# Substitutions in a nanobody designed against HicB

The starting design was a 121-residue nanobody (VHH) modelled against the pilus assembly protein HicB from Acetobacter. All structures and outcomes described here were predicted, and none came from a measurement.

Starting design: QVQLVESGGGLVQAGGSLRLSCAASGFTVSRYLMGWYRQAPGKQRELVAAIFGNWPPKYADFVKGRFTISRGNAKNTVYLQMNSLSVEDTAVYYCATHSARRPGGLAGDYWGQGTQVTVSS

Target sequence, possibly a single domain of the protein: MAQQTNGRYVVGSLSCDDAITGFWGETLDDGRYLPRRFDSENEANAAIREMADKTLEAYHRGNMASPSSVDDFTVADASSPIIATMLEETFPDLVQDAPSPTENHPTP

Co-folded model of the target and the binder:
Amino acid sequence: MAQQTNGRYVVGSLSCDDAITGFWGETLDDGRYLPRRFDSENEANAAIREMADKTLEAYHRGNMASPSSVDDFTVADASSPIIATMLEETFPDLVQDAPSPTENHPTP
Amino acid sequence: QVQLVESGGGLVQAGGSLRLSCAASGFTVSRYLMGWYRQAPGKQRELVAAIFGNWPPKYADFVKGRFTISRGNAKNTVYLQMNSLSVEDTAVYYCATHSARRPGGLAGDYWGQGTQVTVSS
């Protein structure tokens, strides 16, 4: 059974120019790699802070060379047409091509 | 401050061509996804074409072969060359991008004012 998050919000990774260069993703049980979704901005921000806190703890223990900062990430609204365009460019599994009727796949 | 200004729209006969321009200021177009979107009366805004970094340009299915998106980095401008226009292409065309943060402003989507394209039969 395929599992897919259905929240409105995603987390983007930022360049030094504040451009989104990627998004947090997850692999579903069916093997698709899709963007990780959150139901609210607060949940997405909490996940960002949790990651930053965990990497800082790992850094202090000597298990990591450089911790992530909350400033390395942003919350984005997947209902935005612009964010939706970026997600489709970044996650091929969001957009599935149907075979053409003239291809090697016969109609049922 | 981020600003997007579209130009080049107008009235054109079916089969004709237009070139839209989106002059950007406050950021560098080559570092952001830049998209052309359109909205016809009574319809939702839809993607027409997008260009992002070194990735191949993305086009909506209805565009295939007729429109070409490009960048003029020296002029910090994005273009949409529209050929073989039909009445179904009549809409307001918007240039858009997203920024995570900017001085003195909120992160979010940035849209130009729009430019009207009207295709007469």
């Amino acid at each position: 059974m395929a599992q897919q998050t259905n929240g409105r919000y995603v987390v983007g990774s930022l360049s030094c120019d504040d451009a989104i260069t990627g998004f947090w993703g997850e692999t579903l049980d069916d093997g698709r790699y899709l963007p990780r979704r959150f139901d609210s901005e607060n949940e997405a921000n909490a996940a960002i802070r949790e990651m930053a806190d965990k990497t800082l703890e790992a850094y202090h223990r000597g298990n990591m060379a450089s911790p992530s900062s909350v400033d390395d990430f942003t919350v984005a609204d997947a209902s935005s047409p612009i964010i939706a365009t970026m997600l489709e460019e970044t996650f091929p599994d969001l957009v599935q091509d149907a075979p053409s009727p003239t291809e090697n796949h016969p109609t049922p | 401050q981020v600003q997007l200004v579209e130009s080049g729209g107008g009235l054109v006969q079916a089969g004709g061509s237009l070139r839209l321009s989106c002059a950007a200021s406050g950021f560098t177009v080559s570092r952001y996804l830049m998209g052309w979107y359109r909205q016809a009366p009574g319809k939702q805004r839809e993607l027409v074409a997008a260009i992002f970094g070194n990735w191949p340009p993305k086009y909506a299915d209805f565009v295939k072969g007729r429109f070409t998106i490009s960048r003029g980095n020296a002029k910090n401008t994005v273009y949409l060359q529209m050929n073989s226009l039909s009445v179904e292409d009549t809409a307001v065309y918007y240039c858009a991008t997203h920024s995570a943060r900017r001085p003195g402003g909120l992160a979010g989507d940035y849209w130009g004012q729009g430019t009207q394209v009207t295709v007469s039969s």

Numbering is sequential along each chain and follows no antibody scheme.

The nanobody covered a helical stretch of the target and a nearby loop. On the helix, binder L33, Y37, L47, A96, H98 and W111 gathered around target P81, I82, I83, T85 and M86, while binder D109 hydrogen-bonded to target S80 just before it. Farther along, binder W55 rested on target E89 and T90, and binder K58 formed a salt bridge with target E88.

At the acidic loop, binder R31 and R101 paired with target D17 and D18, respectively. Binder Y32 and A100 added hydrogen bonds to the loop's backbone.

## D109->I

Replacing D109 in CDR3 with isoleucine made predicted affinity much lower than that of the starting design. The aspartate had hydrogen-bonded to target S80 and leaned against I82. An isoleucine side chain cannot make that bond, which may explain the loss, but the mutant could not be placed reliably, so its contacts were unknown. The starting design remained the current lead.

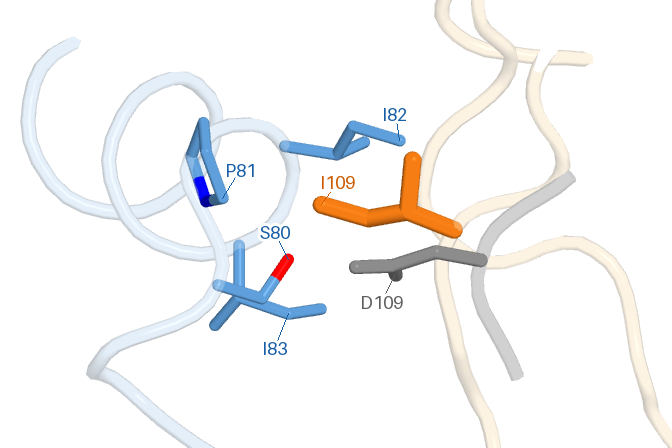
D109->I is overlaid on the starting pose near target S80, P81, I82 and I83, with the old side chain gray, the new one orange and target residues blue. Throughout, dashed lines are the polar contacts of just the one model drawn; a bond that most other predictions lack is treated as absent in the text.

## W55->L

The CDR2 substitution W55->L was favored by the calculation and gave the new current lead. Leucine kept the tryptophan's contact with target E89 but no longer reached T90. Elsewhere, binder F52 settled against target I20 and M86, while binder Y37 lost its packing against P81. The smaller side chain may have let CDR2 bring F52 onto that hydrophobic surface.

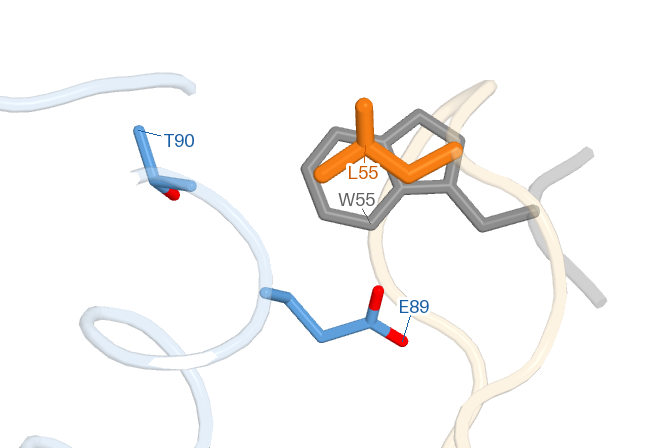
W55->L is shown beside target E89 and T90.

## K58->N

Predicted affinity decreased when K58 in CDR2 became asparagine, and the mutant was set aside. Lysine had made a salt bridge with target E88 and a backbone hydrogen bond to E89, whereas the short, neutral asparagine only rested against E89. New contacts from binder F52 to target E89 and from binder R102 to target D18 apparently did not compensate.

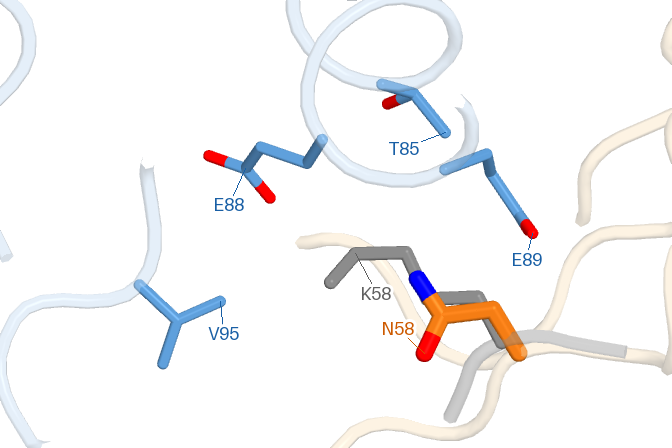
K58->N is shown with target T85, E88, E89 and V95.

## R101->Y

Tyrosine in place of R101, in CDR3, left predicted affinity about the same and was not adopted. In the current lead, arginine no longer formed its original salt bridge and only grazed target D18. Tyrosine did likewise, so there seemed to be little interaction to lose with the charge.

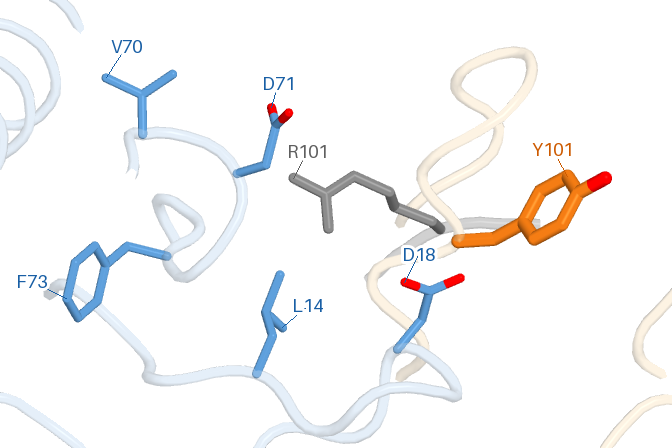
R101->Y is shown near target L14, D18 and D71.

## R101->S

Serine at the same position was disfavored by the calculation, so R101 stayed. A marginal contact with target D18 gave way to an equally marginal one with T74. These faint contacts did not explain the decline.

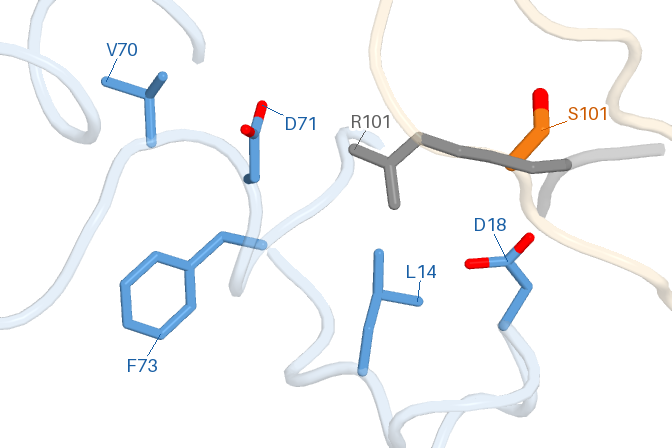
R101->S appears with target L14, D18 and D71.

## R101->A

The R101->A mutant had roughly the predicted affinity of the current lead and did not replace it. Alanine, like arginine, just brushed target D18. Because both alanine and tyrosine were tolerated, neither lost length nor lost charge could readily account for the serine result.

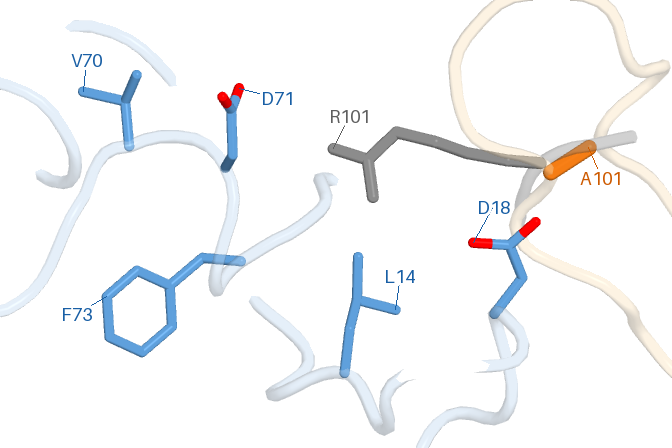
R101->A is drawn alongside target L14, D18 and D71.

## A100->L

Enlarging A100 in CDR3 to leucine was expected to reduce affinity sharply, and alanine was retained. It had sat against target T74 and shared a backbone-to-backbone hydrogen bond with D18. Leucine touched target L14, I20 and T74, but the hydrogen bond disappeared, as did the contact between binder H98 and target I20. The extra bulk probably displaced CDR3, costing more than the added hydrophobic contact returned.

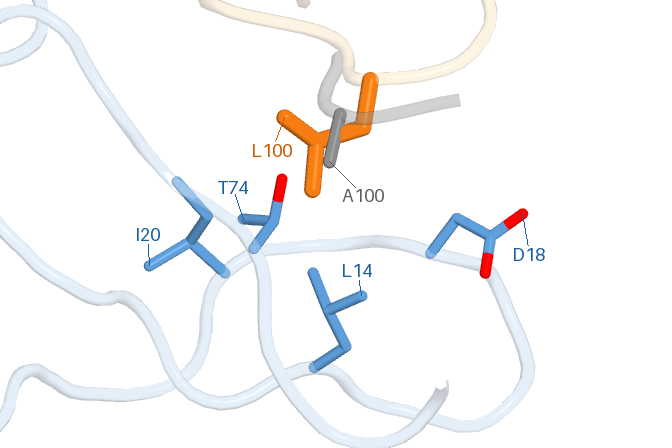
A100->L is shown among target L14, D18, I20 and T74.

## F52->N

Changing F52 in CDR2 to asparagine made little difference to predicted affinity, and the current lead stood. The ring had covered target I20, T21 and M86, whereas the amide hydrogen-bonded to E89. Binder Y37 and K58 also gained contacts with target P81 and T85, respectively. Together, these gains may have offset the lost packing.

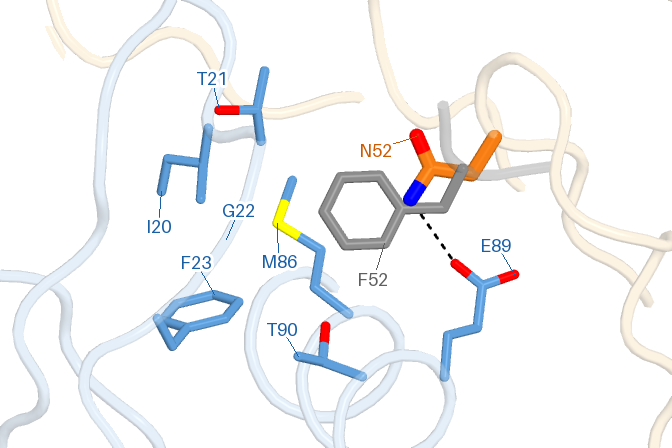
F52->N is shown with target I20, T21, F23, M86 and E89.

## L33->F

With phenylalanine replacing L33 in CDR1, predicted affinity increased, and the substitution joined W55->L in the current lead. Leucine had contacted target T85 and M86. The ring kept both and extended to I82, while binder K58 gained a contact with target T85. A broader hydrophobic side chain seemed to cover this face of the helix more fully.

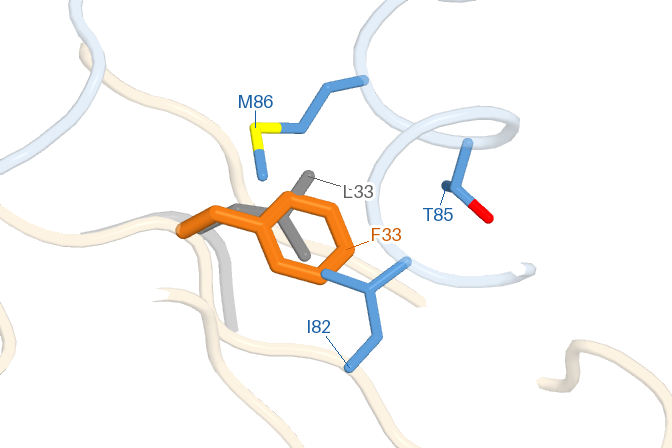
L33->F is shown against target I82, T85 and M86.

## F52->I

The CDR2 mutant F52->I had lower predicted affinity than the current lead and was dropped. Phenylalanine had lain against target I20, F23 and M86. Isoleucine kept M86 and touched E89, but lost I20 and F23. Unlike asparagine, it could offer no side-chain hydrogen bond in exchange. That may explain the difference, although the two substitutions were made in different backgrounds.

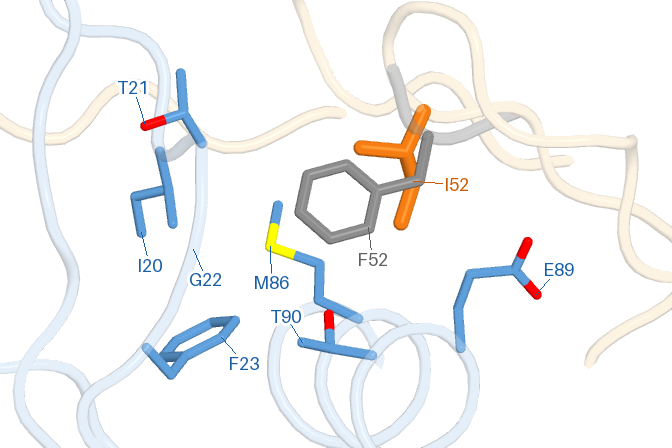
F52->I appears with target I20, F23, M86 and E89.

## D109->T

Threonine in place of D109, in CDR3, was strongly disfavored by the calculation and was not kept. It still touched target I82, but the hydrogen bond to S80 was gone, along with one from binder Y37 to the backbone of target P81. Taken with the isoleucine result, this suggested that the site depended on the aspartate's carboxylate, for which a hydroxyl on a branched side chain was a poor stand-in.

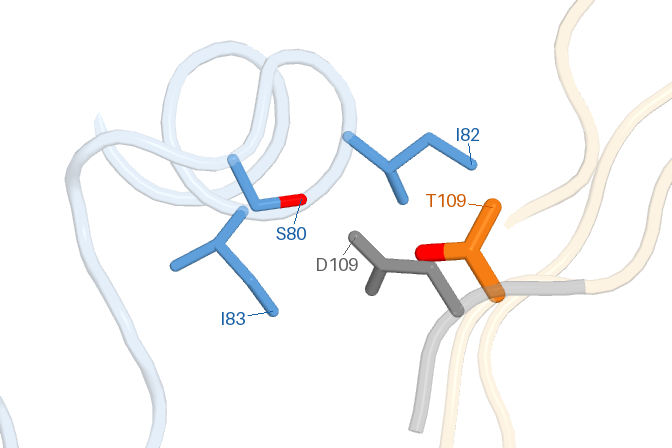
D109->T is shown beside target S80, I82 and I83.

## Y110->F

Removing a hydroxyl from CDR3 through Y110->F left predicted affinity essentially unchanged, and tyrosine stayed. Either ring made only glancing contact with target I82, so the hydroxyl appeared to contribute little to the interface.

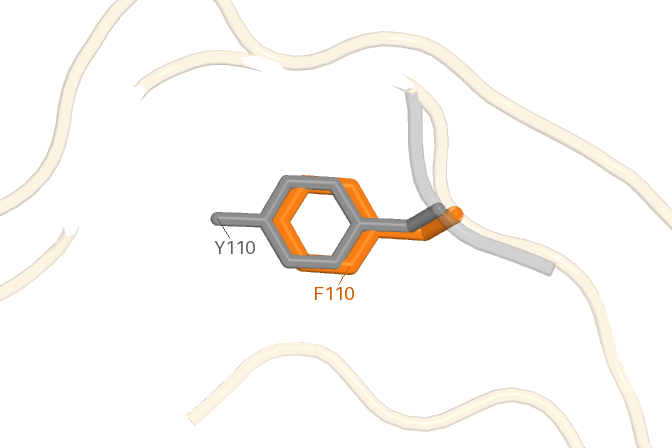
Y110->F is shown with no target residue near enough to be drawn.

## A96->F

Predicted affinity decreased steeply when A96, at the base of CDR3, became phenylalanine, so the current lead was kept. Both side chains contacted target I82, and the contacts alone did not explain the drop. One possibility is that a ring crowded a space already bordered by binder Y37 and W111.

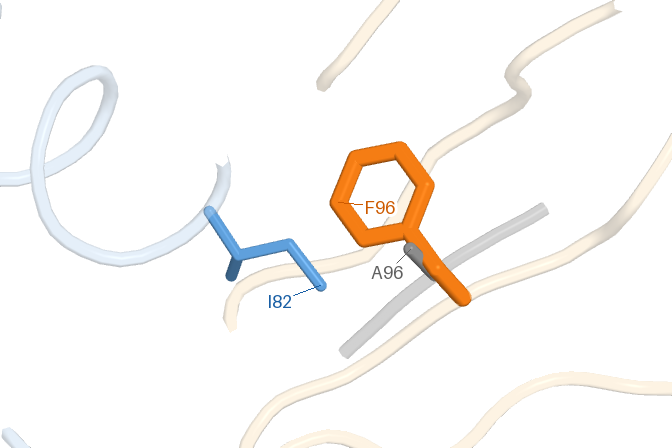
A96->F is drawn next to target I82.

## L55->N

The calculation had no clear preference between the CDR2 mutant L55->N and the current lead, which kept leucine. Packing against target E89 was exchanged for a hydrogen bond to its backbone, and binder K58 gained a salt bridge with the same glutamate. Since leucine had outperformed tryptophan and asparagine matched leucine, moderate size may have mattered more here than hydrophobicity.

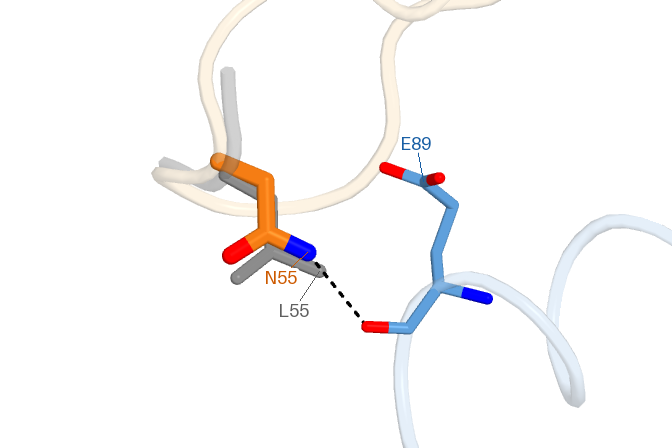
L55->N is shown beside target E89.

## K58->R

Arginine at CDR2 position 58 was expected to leave affinity much as it was, and lysine was retained. Arginine preserved the salt bridge with target E88 and the contact with E89, losing T85 but adding a backbone hydrogen bond to E89. Set beside K58->N, this pointed to a long, positively charged side chain as the useful feature.

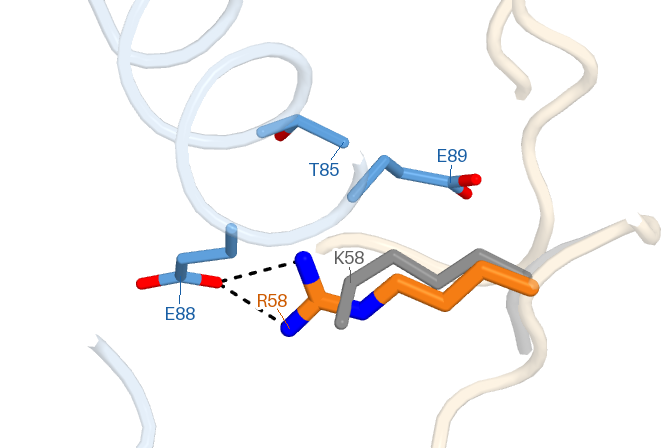
K58->R appears with target T85, E88 and E89.

## R31->F

Predicted affinity held about steady when R31 in CDR1 became phenylalanine, and the substitution was not carried forward. Arginine had formed a salt bridge with target D17, whereas the ring only skimmed D17 and A19. Salt bridges open to water often contribute little net stability, which may have been the case here.

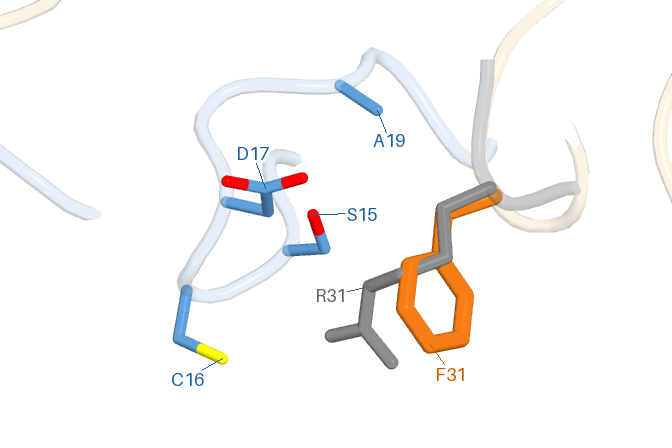
R31->F is shown near target S15, C16, D17 and A19.

## H98->V

The CDR3 substitution H98->V was expected to enhance affinity and entered the current lead. Histidine had contacted target I20, I83 and M86, and valine kept these while adding I82. Binder L106 also came to rest against target Y9, E41 and V75. A compact, nonpolar side chain probably suited the hydrophobic patch better than a polar ring, and may have let more of CDR3 settle onto the target.

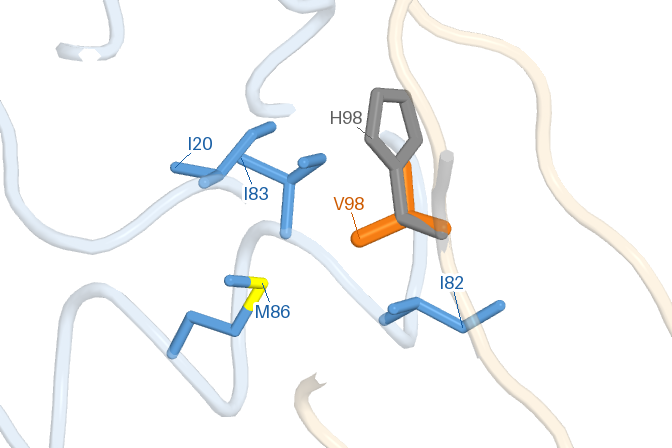
H98->V is shown among target I20, I82, I83 and M86.

## The final design: W55->L/L33->F/H98->V

The best design of the series carried W55->L/L33->F/H98->V. Its predicted affinity was much higher than that of the starting design, and its interface was modelled with confidence.

Final design: QVQLVESGGGLVQAGGSLRLSCAASGFTVSRYFMGWYRQAPGKQRELVAAIFGNLPPKYADFVKGRFTISRGNAKNTVYLQMNSLSVEDTAVYYCATVSARRPGGLAGDYWGQGTQVTVSS

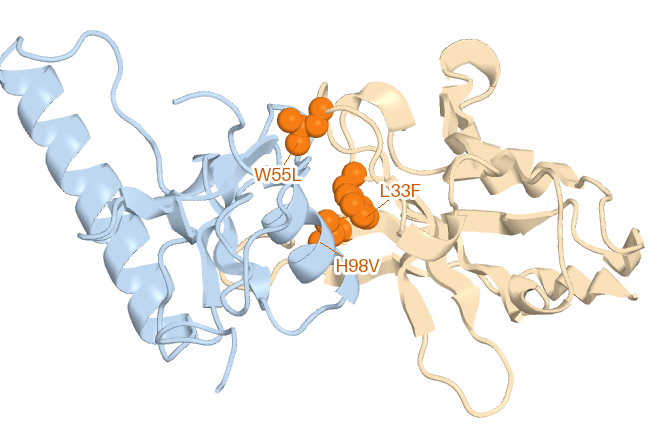
The whole final complex is shown with the target pale blue, the binder pale orange and the W55->L/L33->F/H98->V side chains as orange spheres.

## What this target wants from a binder

The predictions favored close hydrophobic coverage of target I20, I82, I83 and M86, with an aromatic ring at binder position 33 and a compact nonpolar residue at 98. Binder Y37, L47 and W111 lined the helix, and L106 and A107 reached the strand around target V75, although none of these was varied.

Among polar contacts, the calculation favored aspartate at binder position 109 for target S80, and lysine or arginine at 58 for target E88. A medium-sized side chain suited binder position 55, while 52 accepted either phenylalanine for packing or asparagine for hydrogen bonding. Binder positions 31, 101 and 110 were mostly tolerant, apart from serine at 101.

The predictions argued against isoleucine at binder position 52 and asparagine at 58. They argued most strongly against replacing binder D109 or putting bulky side chains at 96 and 100, where alanine already lay against the target.